Scientist: How does a binder grip a site where greasy side chains lie among charges of both signs? That is the problem posed by a DUF1349 domain-containing protein from Vibrionaceae.

The target sequence is: MTHSQQALFERFEWYNPPKRVEQTSDQLLIEPQGETDCIRSFESTIADSASFYFTRLSGDFTFQAKLDCQLVGLFDAGALMVRESAECWAKICIEKCADGGISIVSVVTDGWSDDTNNEVLQSPEAYLRITRKGNMIGLHYSLDGKQWRFVRKFGLPWSPQLQVGVAAQAPRQAGCKVSVEQMSISNQPVADFRNGE

The starting 78-residue minibinder is: MRKPEPEERKALAARLARERLRARGYGLDLEPGETPQEERAYEAYVDIMVLARAYLRGEISEEELLRLAEEVVREKFR

Here is the predicted structure of the unmutated complex.
Amino acid sequence: MTHSQQALFERFEWYNPPKRVEQTSDQLLIEPQGETDCIRSFESTIADSASFYFTRLSGDFTFQAKLDCQLVGLFDAGALMVRESAECWAKICIEKCADGGISIVSVVTDGWSDDTNNEVLQSPEAYLRITRKGNMIGLHYSLDGKQWRFVRKFGLPWSPQLQVGVAAQAPRQAGCKVSVEQMSISNQPVADFRNGE
Amino acid sequence: MRKPEPEERKALAARLARERLRARGYGLDLEPGETPQEERAYEAYVDIMVLARAYLRGEISEEELLRLAEEVVREKFR
Repeated sequence: MTHSQQALFERFEWYNPPKRVEQTSDQLLIEPQGETDCIRSFESTIADSASFYFTRLSGDFTFQAKLDCQLVGLFDAGALMVRESAECWAKICIEKCADGGISIVSVVTDGWSDDTNNEVLQSPEAYLRITRKGNMIGLHYSLDGKQWRFVRKFGLPWSPQLQVGVAAQAPRQAGCKVSVEQMSISNQPVADFRNGE
Repeated sequence: MRKPEPEERKALAARLARERLRARGYGLDLEPGETPQEERAYEAYVDIMVLARAYLRGEISEEELLRLAEEVVREKFR
């Protein structure tokens, strides 16, 4: 089921190609353009410019990867994203926040974005996971790739096929870099979203 | 065909879900919850959002919407 990242990336394509990308058999390094973001703040900022390297998945799935980020500017982030359209999507991010710290941040967008700072991290490195069962999505993170922490569970009236992949953004200035390793796709959702198993 | 507003779709689905849950004796919130009943109610609401979107797009009739919404709740709370 799991393949090398190189074989998986043959199925992926870019939405908003980045300033720079470097790819090996086991690693993808993404440097987004400055002034890029993906957010729909009510009566405020709307941006759909974050770089997104995605494939299309139908039905139930679990998508996960290890991200290691160099977060320079405010709100720089590496993320996993599930997307139907510019107005309907969700992401789980490793993000540099206003207090200068690094947090797991989740955003659910159904017309407008609902964002939450979920967990403070000691470093800009974590495994992230998106799992889909029917219309329900679960978001998790892990520090070791084995023990998964629950972040968020929600449903949207999703299309059967969704865009799923890795994203990177640098909402202020350039300099953000996102390294992606151990990317995997399964057609098996996590059985219990809350306990991560 | 017009693109329905998320708020309109959510409001319609919430009304349909609440009415049918209340008819079965449940006064549950339609937010992700921690108990199995709360989870099932939320899932029913989300599934009904698919139907509400189809109705607002003119893809199904009001009669079909009401019938299918009843089936969603019945199956979740049988």

Colleague: Everything we say about structures and binding comes from computation, not measurement. The binder's second helix lies across target M136, L156 and P157, while its first helix meets target D110.

Scientist: Is the K3R, P6E design worse at binding than the start?

Colleague: No, they are predicted to be comparable, so the start remains the current lead. Binder loop position 3 loses its salt bridge to target E87, and binder E39 loses one to target R194. In helix 1, E6 rests against target D110, as proline does, and adds G111. Those bridges may be dispensable, or their loss offset.

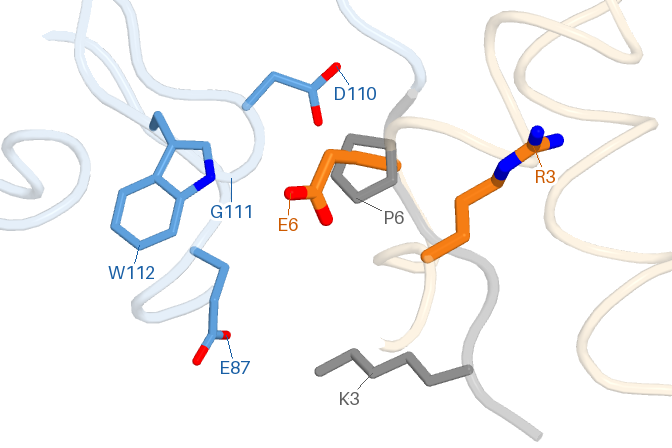
Binder P6E and K3R beside target E87, D110, G111 and W112, with old side chains gray, new ones orange and target residues blue. Only one of the repeated predictions is pictured each time, with dashes for its possible hydrogen bonds; the text follows the consensus of the predictions, so the two can differ.

Scientist: Is R9Y with L68R likely to gain or lose affinity?

Colleague: Likely to gain, and both carry forward. In helix 1, tyrosine trades arginine's salt bridge with target D110 for a hydrogen bond and keeps contact with target P157. An aromatic ring may suit that proline better, though L68R, off the interface in helix 3, could contribute.

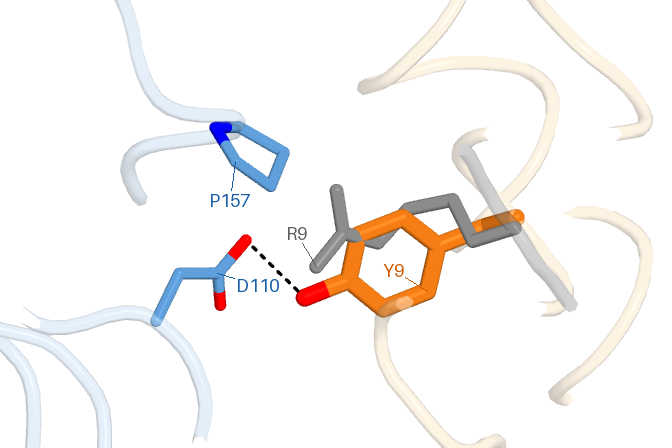
Binder R9Y with target D110 and P157.

Scientist: Rank K3P with Y9F against the current lead.

Colleague: The lead is predicted to bind far more strongly. Binder F9 still meets target P157 but lacks the hydroxyl that bonds to D110, and binder P3 cannot pair with target E87. Since losing that pairing is tolerated in the first design, I suspect the hydroxyl, although proline could also alter the loop.

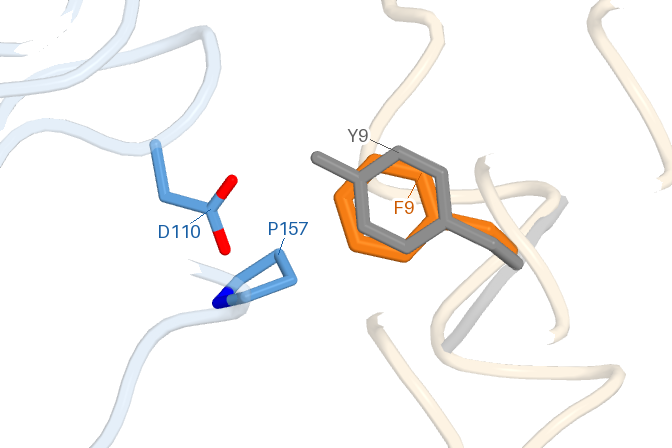
Binder Y9F with target D110 and P157.

Scientist: Should E34R with R53E go into affinity maturation?

Colleague: No, predicted binding falls sharply. Binder R53, in helix 2, forms a salt bridge with target E84, hydrogen-bonds to the backbone of P157 and lies against that residue. Glutamate only grazes P157 and may be repelled by E84. Binder loop residue R34 brings positive charge near target R194, and binder K3 loses its bridge.

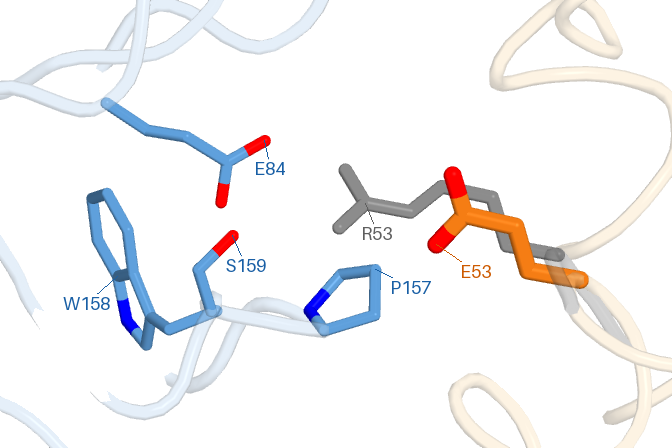
Binder R53E with target E84, P157, W158 and S159.

Scientist: What happens when the binder carries K10L and R53I?

Colleague: Binding is expected to deteriorate greatly. In helix 1, leucine gives up lysine's packing and salt bridge with target D110. Binder I53 keeps contact with target P157 but neither of arginine's polar bonds, and binder K3 again loses its bridge. Hydrophobic contact seems a poor replacement for these charged pairs.

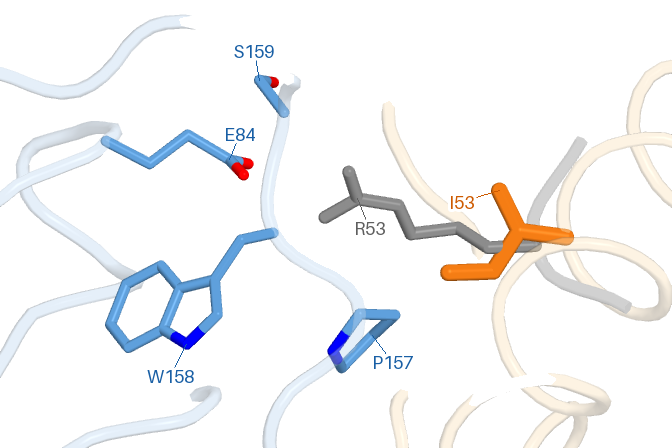
Binder R53I with target E84, P157, W158 and S159.

Scientist: Would you label P6Y with E39K a gain, a loss or neutral?

Colleague: A large predicted loss. Binder Y6 reaches beyond target D110 to G111 and W112, hydrogen-bonding to the latter. But in helix 2, E39K replaces salt bridges to target K153 and R194 with a like charge beside K153, which may outweigh that. Binder K3 also parts from target E87, and binder Y42 from target F154.

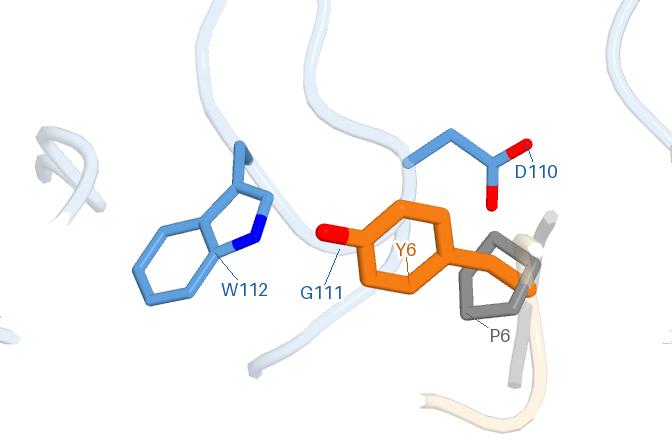
Binder P6Y with target D110, G111 and W112.

Scientist: Does K10Y with G27S bind worse than the current lead?

Colleague: No, it is predicted to bind better and becomes the lead. Binder position 10 exchanges its packing and salt bridge with target D110 for a hydrogen bond, so two tyrosines now engage that aspartate. Their stiffer side chains may help, but I cannot separate this from G27S, in a loop with no lasting target contact.

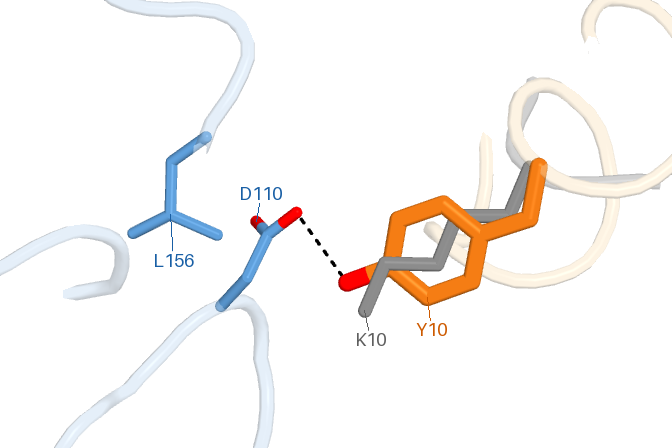
Binder K10Y with target D110 and L156.

Scientist: Would you expect E39D with R53M to gain or lose affinity?

Colleague: I expect it to lose affinity. Binder D39 preserves the salt bridge to target K153, and binder E43 adds another. Binder M53 still touches target P157 but forfeits the bonds to its backbone and to E84, which seems the likelier cost.

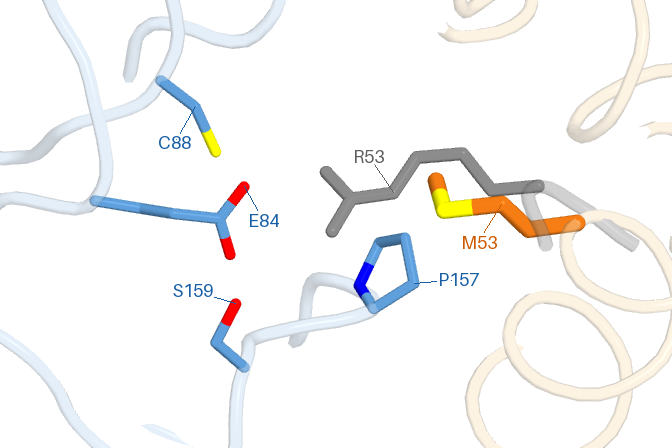
Binder R53M with target E84, C88, P157 and S159.

Scientist: Which binds more strongly, Y10F with E39R or the current lead?

Colleague: The lead, by a wide predicted margin. This design cannot be placed reliably on the target, so its contacts are unknown. Chemically, binder F10 lacks the hydroxyl for target D110, and binder R39 would bring positive charge toward target K153.

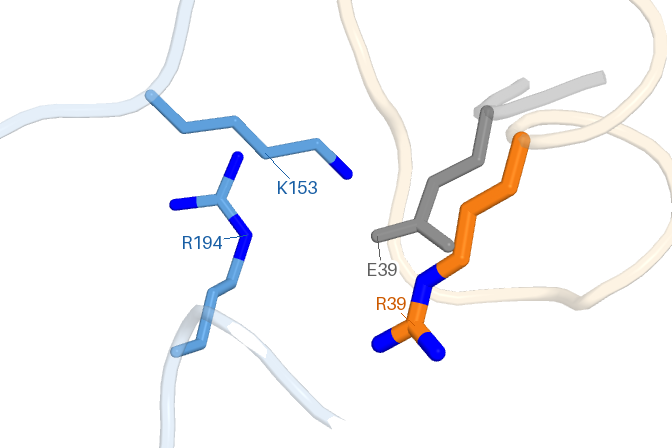
Binder E39R, laid onto the earlier design's pose, with target K153 and R194.

Scientist: Do G33W and V50I belong in the maturation round?

Colleague: No, together they badly undermine modelled binding. In the binder's loop, G33 brushes target R194, whereas W33 leans on K153. In helix 2, I50 meets target P157 as valine does. However, binder Y42 loses its hydrogen bond to the target G155 backbone, and binder V46 leaves target L156. The added bulk may disturb how the helix sits.

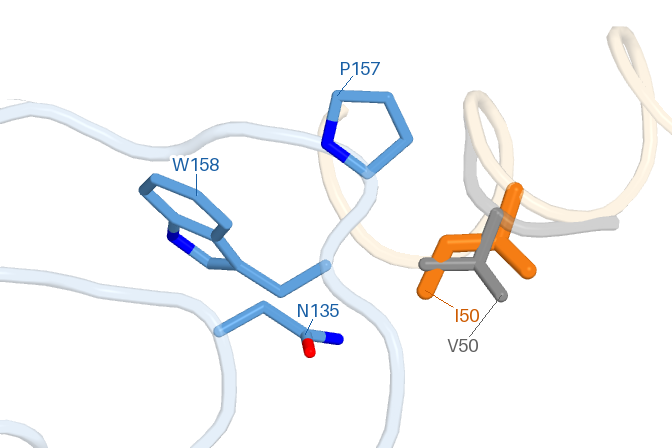
Binder V50I with target N135, P157 and W158.

Scientist: How does binding respond to D29N with L51A?

Colleague: It is predicted to improve, making this the current lead. Neither binder position, 29 in a loop or 51 in helix 2, holds a contact with the target before or after, so the contacts do not explain the gain.

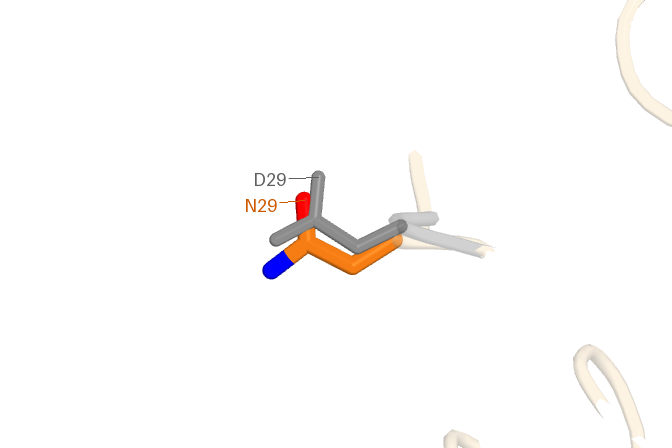
Binder D29N, with no target residue close enough to be drawn.

Scientist: Gain, loss or neutral for Y10R with M49K?

Colleague: A predicted loss. Binder R10 replaces tyrosine's hydrogen bond with a salt bridge and a backbone hydrogen bond to target D110, and binder Y9 gains packing there. In helix 2, K49 meets target P157 as methionine does, but binder V46 loses target L156. Charge may be unwelcome beside that nonpolar patch; either way, extra bonds do not guarantee a better design.

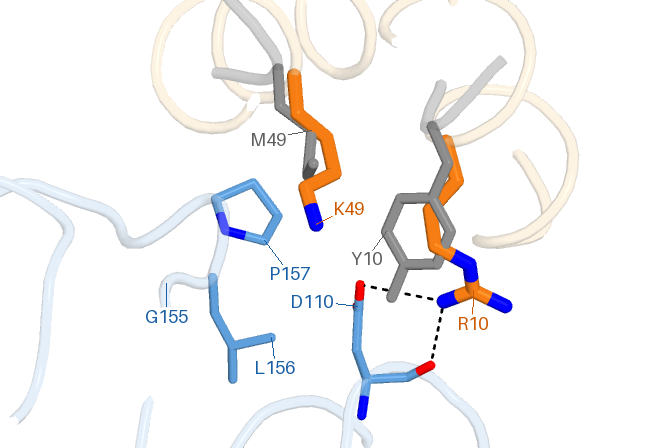
Binder Y10R and M49K with target D110, G155, L156 and P157.

Scientist: Is P6L with V50A worse than the current lead?

Colleague: Yes, far worse in the predictions. Binder P6 and V50 sit against target D110 and P157 respectively, whereas L6 only skims D110 and W112, and A50 hardly reaches P157. The binder shifts, bringing its P32 onto target K153 and its V46 onto target N135. The original pair probably helps seat both helices.

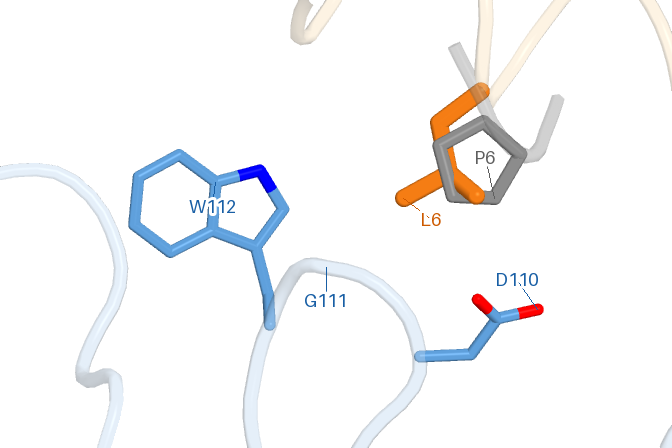
Binder P6L with target D110, G111 and W112.

Scientist: Assess E34R with T35S: is affinity likely to rise or fall?

Colleague: It is expected to rise, and both substitutions are kept. Neither binder loop position engages the target steadily, before or after. Binder V46 gains target M136 while binder Y42 loses its bond to the target G155 backbone, leaving no clear explanation. The result does suggest that R53E is the main liability in its earlier pairing with E34R.

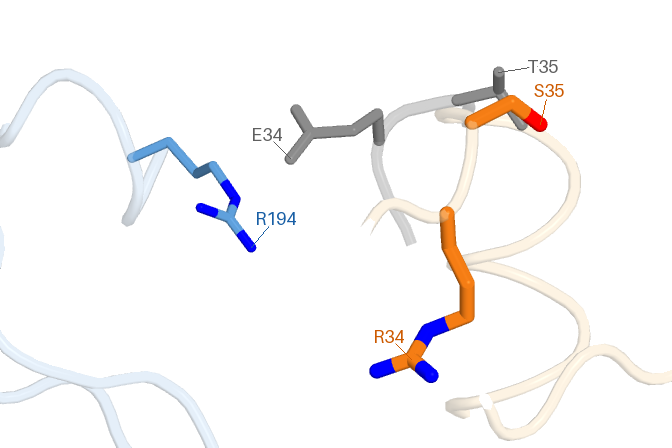
Binder E34R and T35S with target R194.

Scientist: How does E39L with R57E rank against the current lead?

Colleague: The lead is predicted to be much stronger. Binder L39 merely brushes target K153, where glutamate forms a salt bridge. Position 57, also in helix 2, has no persistent target contact either way, so the lost bridge is the likelier cause, though the charge reversal could matter.

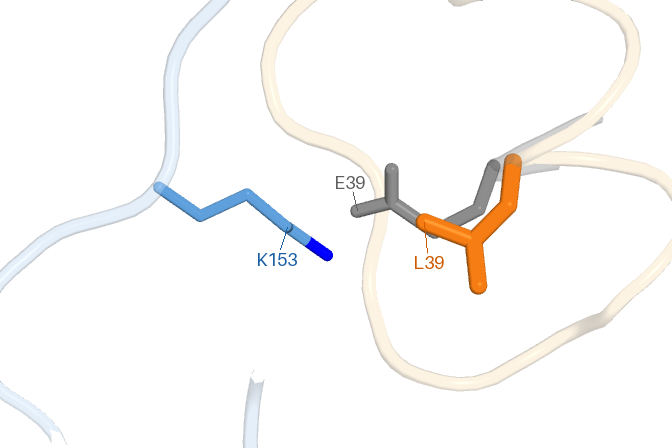
Binder E39L with target K153.

Scientist: Which design is best overall?

Colleague: The one carrying R9Y, K10Y, G27S, D29N, E34R, T35S, L51A and L68R. It has a confidently modelled interface and is predicted to bind far better than the start.

Its sequence is: MRKPEPEEYYALAARLARERLRARGYSLNLEPGRSPQEERAYEAYVDIMVAARAYLRGEISEEELLRRAEEVVREKFR

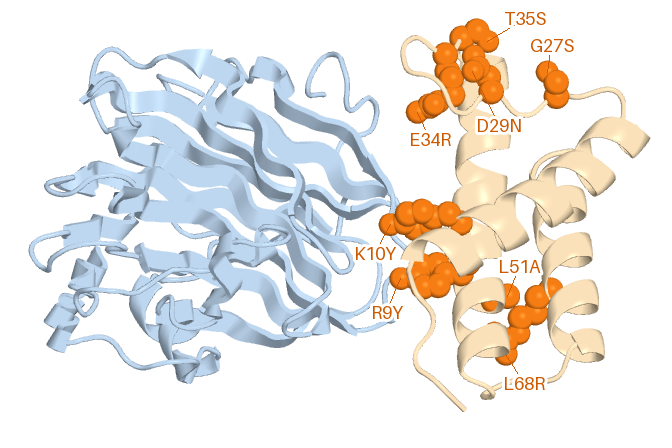
The final complex, with the target pale blue, the binder pale orange and side chains that differ from the start as orange spheres.

Scientist: So what does this target want from a binder?

Colleague: The substitutions come in pairs, so individual roles are inferred. The predictions favor tyrosines at binder positions 9 and 10 to hydrogen-bond with target D110, an acid at 39 facing target K153, and arginine at 53 to reach both target E84 and the P157 backbone.

They also favor closely fitted nonpolar contacts: binder M49 and V50 on target P157, and binder P6 against target D110. Retained throughout, and so untested, are binder V46 on target M136, G155 and L156, binder Y42 and E43 on target M136, and the hydrogen bond from binder D47 to target N135.

In the binder, the predictions argue against removing either tyrosine hydroxyl, making 39 neutral or positive, replacing R53, putting lysine at 49, or resizing V50.